Biochemist: The target is ribosomal-protein-alanine acetyltransferase from Sphingosinicella: MRHYRPVMIDDVPALAALMSRAFDPQYGEGWNGSQLLGTLAMSGTRAEIAVADGVPVGFALTRLAADDCELLLIAVDPSRSGQGIGTELLKRSIDLAKHAQVRRMFLEVRTGNNAARGLYERYGFICVGQRKDYYVGENHLRFDAMTMSLTL

The starting nanobody is: QVQLQESGGGLVQAGGSLRLSCAASEHTSNARMVGWFRQAPGKEREFVAAIILRGGYIYYADSVKGRFTISRDNAKRTQYLQMSSLKPEDTAVYYCAAIFPSPSGLAGGFFDYWGQGTQVTVSS

Where do they meet?

Structural biologist: Numbering each chain sequentially, the target offers a largely hydrophobic patch of V7, I9, V12, P13, L37, L40 and A41. All three binder CDR loops reach it, as do framework residues F37, F47 and W114. Beside it, target D10 forms salt bridges with binder R32 and R54. However plausible, these structures and binding effects are computed, not measured.

Biochemist: What do I58R, S102R and L106Y do?

Structural biologist: None of the original residues holds a steady contact with the target. The design ranks lower than the start. The replacements find no lasting partners either, so contacts don't explain the drop.

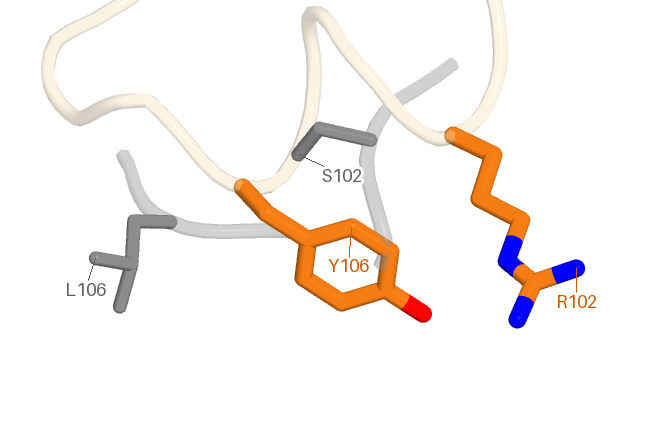
L106Y and S102R, with the old binder laid onto the new pose; old side chains are gray, new ones orange, and target residues, when close enough to draw, blue. Each close-up shows one of several predicted models, with close polar atoms joined by dashes; the discussion ignores those that don't recur across predictions.

Biochemist: And M33R, R54N and G105A?

Structural biologist: M33 rests on target I9 and L37, R54 pairs with D10, and G105 grazes V7. These edits are expected to hurt badly. No reliable pose emerges; putting charge on a hydrophobic patch while removing a salt bridge may be responsible.

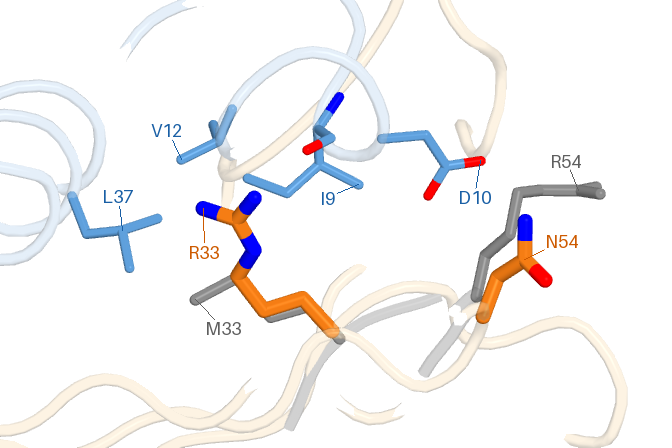
M33R and R54N laid onto the earlier pose, by target I9, D10 and L37.

Biochemist: How about I52L, Y57V and F110I?

Structural biologist: I52 touches target V12 and P13, Y57 touches P13, and F110 covers V7, I9 and L40. This design ranks lower. Its placement is uncertain, but since all three replacements are hydrophobic, shape probably matters too.

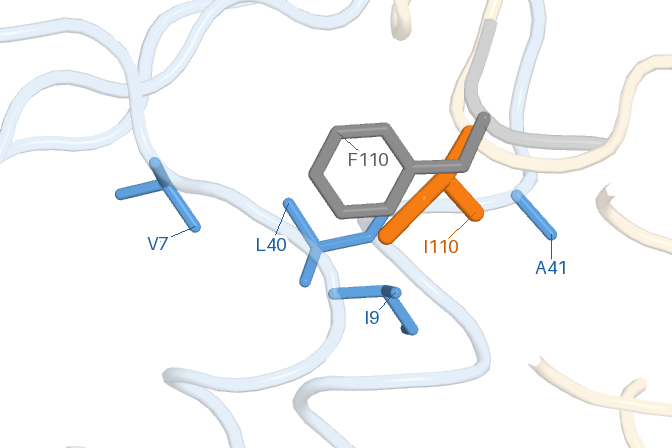
F110I beside target V7, I9 and L40.

Biochemist: What about Y59F, G108A and G109Y?

Structural biologist: Y59 lies against target V12, G33 and L37, while both glycines skim T45 and R46. The edits are predicted to destabilize the complex. Without a dependable pose, I can't separate the missing hydroxyl from the added loop bulk.

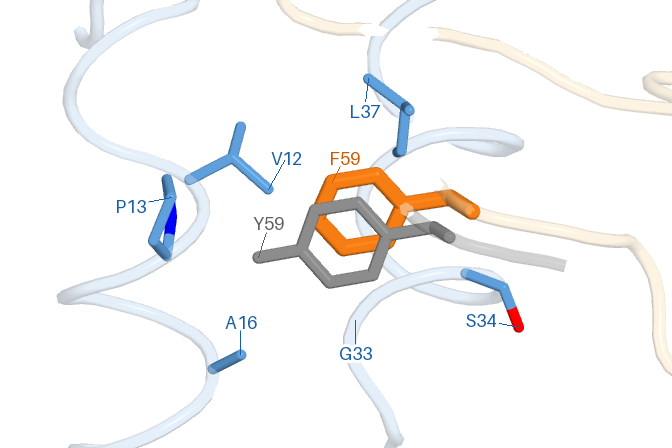
Y59F beside target V12, G33 and L37.

Biochemist: And R32K with G108P and G109F?

Structural biologist: R32 pairs with target D10, and the glycines lie at the interface's edge. The combination is expected to hurt. The pose is unresolved; lysine keeps the charge, but its shorter reach or a stiffer, bulkier CDR3 could be costly.

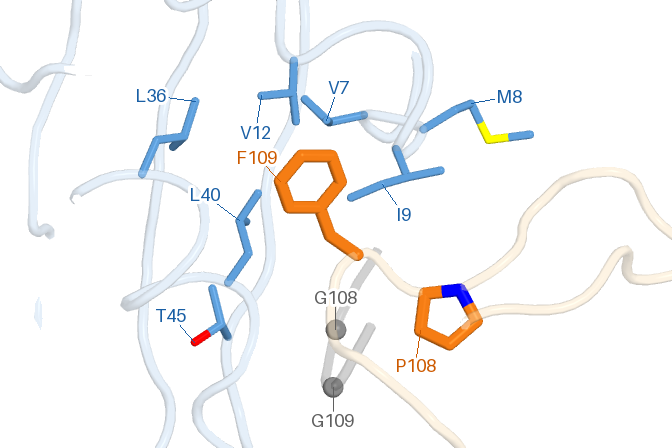
G109F and G108P laid onto the earlier pose, by target V7, L40 and T45.

Biochemist: What happens with Y57A, Y59K and F111Y?

Structural biologist: The tyrosines cover the target around P13 and L37, and F111 meets A41. The design ranks far lower. It has no convincing placement, perhaps because lysine suits Y59's hydrophobic surroundings poorly.

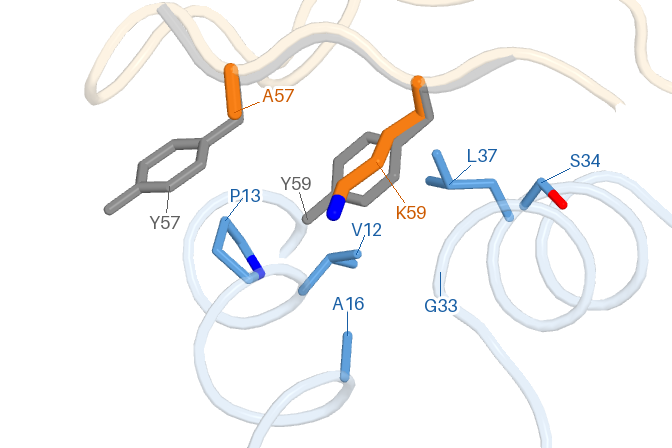
Y59K and Y57A laid onto the earlier pose, by target V12, P13 and L37.

Biochemist: And A107S with G109M?

Structural biologist: A107 has no steady partner, and G109 brushes target L40, M42, T45 and R46. This pair ranks lower. M109 reaches target V7, but the binder shifts, suggesting that the larger side chain disturbs the fit.

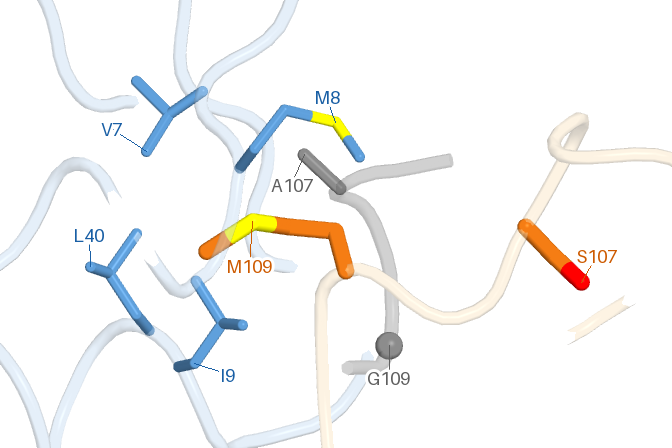
G109M and A107S by target V7 and L40, with the old binder laid onto the new pose.

Biochemist: What about Y57M and I99F?

Structural biologist: Y57 leans on target P13, and I99 on I9. The edits are predicted to destabilize the complex greatly. No trustworthy pose results; a ring at binder position 99 may crowd the interface.

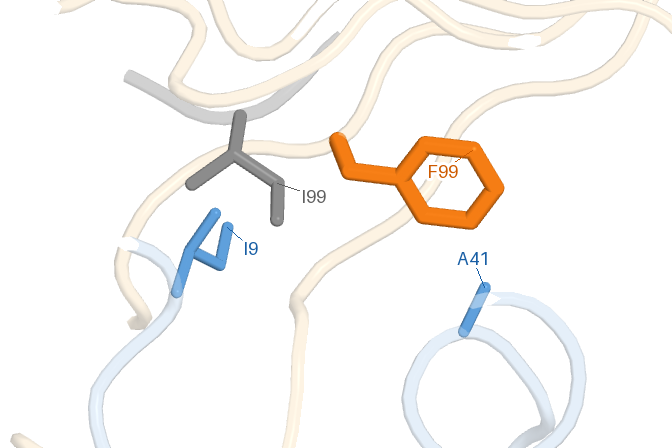
I99F beside target I9 and A41.

Biochemist: And I99G, L106Y and F111Y?

Structural biologist: I99 contacts target I9, F111 contacts A41, and L106 has no regular partner. This design ranks higher and replaces the start as the running best. Y111 hydrogen-bonds to the backbone of target L37 and lies against L40 and A41, Y106 reaches R46, and G99 only grazes I9. Target V12 trades binder I52 for F110. Both tyrosine edits appear in earlier, lower-ranked designs, so context seems important; perhaps G99 makes room for Y111.

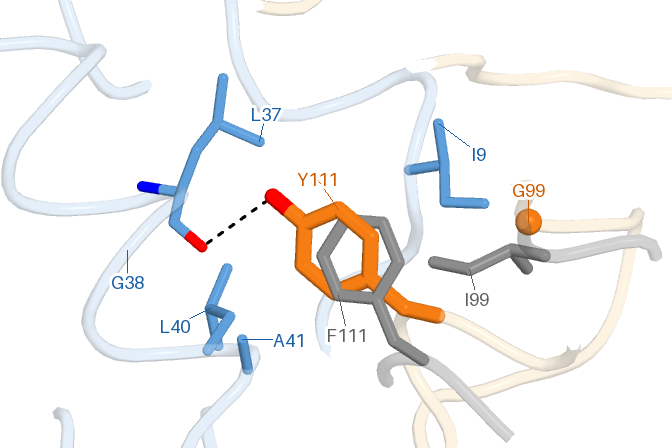
F111Y and I99G beside target I9, L37, L40 and A41.

Biochemist: From there, what do R54N, Y59I and Y111I do?

Structural biologist: R54 pairs with target D10, Y59 spans V12, G33, S34 and L37, and Y111 bonds to L37. The set is expected to hurt severely. N54 and I111 hardly reach the target, I59 keeps only target G33 and S34, and W114 loses A41. New contacts, including binder D62 with target N32, apparently cannot compensate.

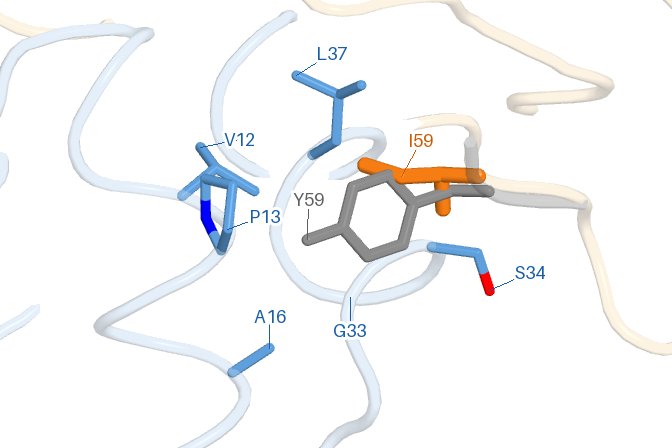
Y59I beside target V12, G33, S34 and L37.

Biochemist: How about F100Y, F110N and Y111N?

Structural biologist: F100 skims target I9, while F110 and Y111 cover the patch around L40. The design ranks far below the running best. No replacement keeps a steady contact, and W114 leaves target A41. Small, polar asparagines probably cannot cover this greasy surface.

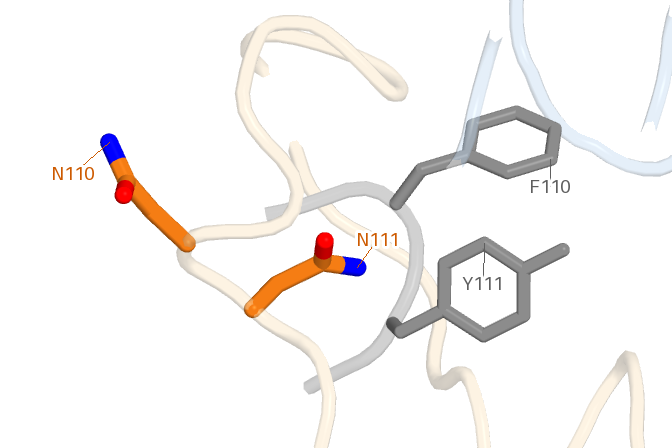
F110N and Y111N, with the old binder laid onto the new pose and no target residue near enough to draw.

Biochemist: And I52L, Y57Q and Y59D?

Structural biologist: I52 sits on target I9 and P13, Y57 on P13, and Y59 on the V12 and L37 surface. A large destabilization of the complex is predicted. The pose is uncertain, though burying aspartate's charge is a plausible cause.

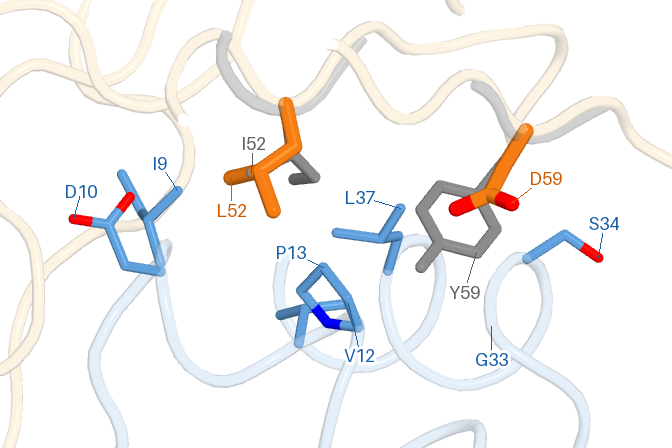
Y59D and I52L laid onto the earlier pose, by target I9, V12, P13 and L37.

Biochemist: What about Y57S, F100G and G109S?

Structural biologist: Y57 touches target P13, F100 grazes I9, and G109 now lacks a steady partner. The design ranks far higher and becomes the running best. The new residues touch only lightly, S109 along target L40 to S43. However, binder P101 now meets target M8 and makes a backbone-to-backbone hydrogen bond with I9, while I52 and F110 shed some packing. CDR3 may be settling more favorably, though no single edit can take credit.

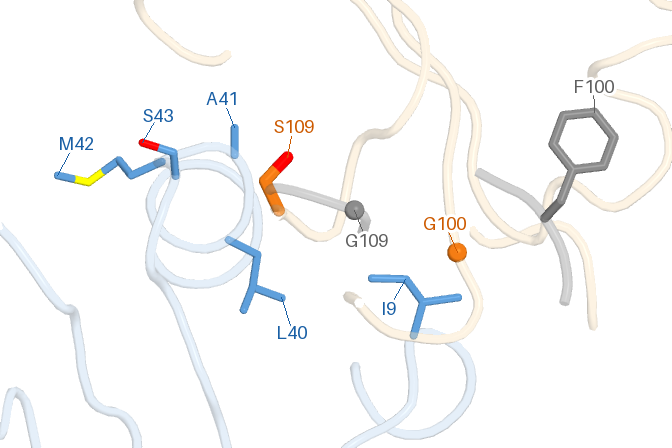
G109S and F100G beside target I9 and L40 to S43.

Biochemist: And A50L with G105T?

Structural biologist: A50 just reaches target L37, and G105 just reaches R46. These edits are expected to hurt greatly. L50 presses on target L37 and T105's backbone bonds to R46, but P101 loses its M8 and I9 contacts, and F110 its backbone bond to L40. The added bulk may displace CDR3.

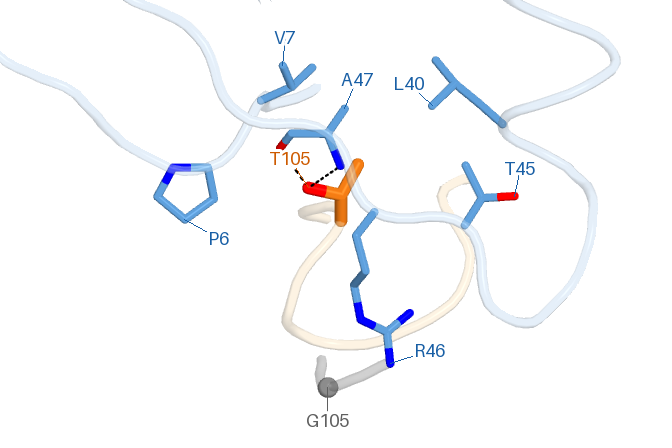
G105T by target R46, with the old binder laid onto the new pose.

Biochemist: What do S104T, Y106K and G108L do?

Structural biologist: S104 has no steady contact, and G108 skims target M42 to G44. Y106 lies on target R46, L64 and L96 and hydrogen-bonds to G44 and T62. The design ranks lower. T104 and K106 hold no contacts, L108 grazes target M8, and the P101 and F110 backbone bonds disappear. Losing the ring may unmoor the loop.

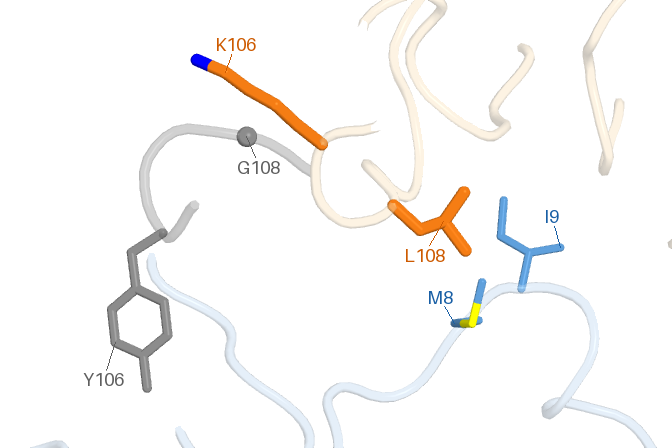
Y106K and G108L by target M8 and I9, with the old binder laid onto the new pose.

Biochemist: How about A31I and M33A?

Structural biologist: A31 has no regular partner, and M33 rests on target I9. The pair is expected to help, giving a new running best. A33 still meets I9, while I31 stays unengaged. Binder R32 and I52 gain packing against target D10, and Y60's backbone bonds to S34, though R32, R54 and Y59 each lose a contact. A smaller residue at 33 may let its neighbors settle.

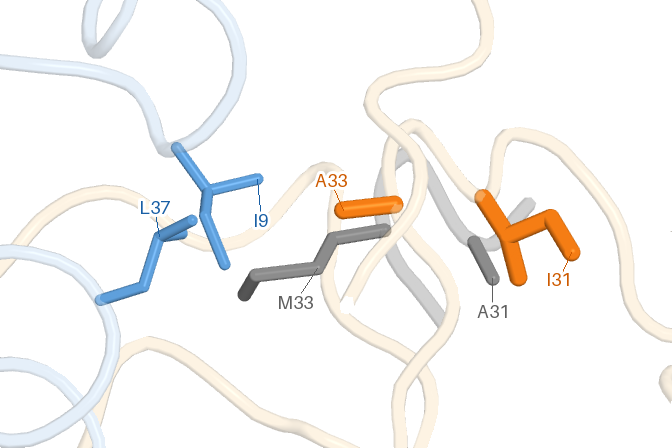
M33A and A31I with target I9 and L37.

Biochemist: And P103H with S104L?

Structural biologist: P103 now lies on target M8, while S104 touches R46 and hydrogen-bonds to A47's backbone. The edits are predicted to destabilize the complex sharply. H103 meets target P6 instead, and L104 keeps R46 but lacks the bond. Proline's rigidity, serine's hydroxyl or both probably support this turn.

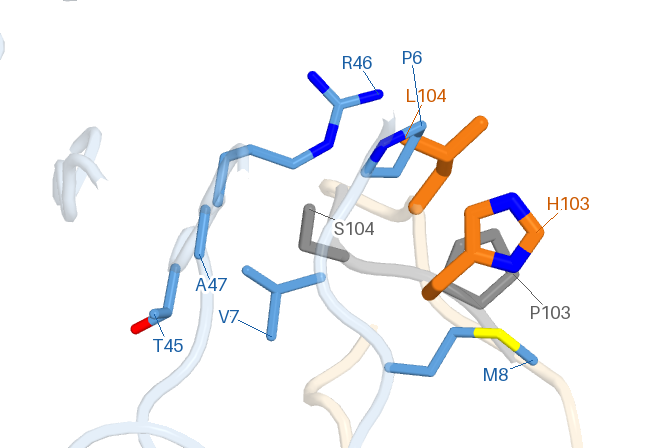
S104L and P103H beside target P6, M8, R46 and A47.

Biochemist: What about R32I and I52L?

Structural biologist: R32 touches target M8 and forms a salt bridge with D10; I52 contacts D10 and P13. This design ranks far lower. Both replacements meet target I9, the salt bridge goes, and binder G108 and F110 lose backbone bonds to target G44 and L40. The lost charge may matter, but I52L also appears only in lower-ranked designs.

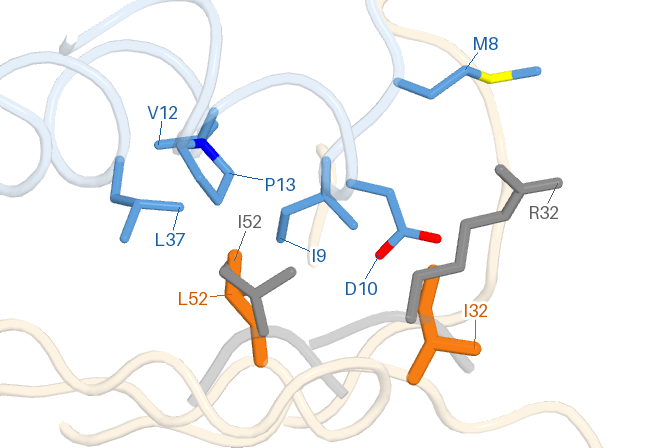
I52L and R32I beside target M8, I9, D10 and P13.

Biochemist: Which design is best overall?

Structural biologist: The one carrying A31I, M33A, Y57S, I99G, F100G, L106Y, G109S and F111Y. It ranks far higher than the start, with a confidently predicted interface: QVQLQESGGGLVQAGGSLRLSCAASEHTSNIRAVGWFRQAPGKEREFVAAIILRGGSIYYADSVKGRFTISRDNAKRTQYLQMSSLKPEDTAVYYCAAGGPSPSGYAGSFYDYWGQGTQVTVSS

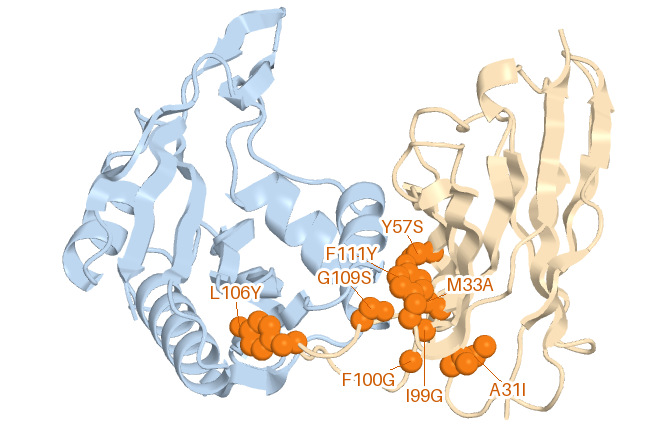
The whole final complex, with the target pale blue, the binder pale orange and side chains that differ from the start as orange spheres.

Biochemist: So what does this target want from a binder?

Structural biologist: The predictions favor aromatic cover for its hydrophobic patch: binder F110 over target V7, I9 and L40, Y111 over I9, L40 and A41 with a hydrogen bond to L37's backbone, and Y59 against G33 and L37. Binder Y106 extends that cover to target R46, L64 and L96. Framework F37, F47 and W114 also make contact, though no edit tests them. Around target D10, the favored arrangement keeps arginines at binder 32 and 54 and isoleucine at 52.

They also favor small residues at binder 33, 50, 99, 100, 105, 108 and 109, along with P103 and S104, probably so that CDR3 can hydrogen-bond to the target backbone at L40, G44 and A47. They argue against charge at binder 33 or 59, removing the rings at 106, 110 or 111, and bulk that gains one contact at the expense of backbone bonds. Because the edits come in groups, each preference for a single position remains an inference.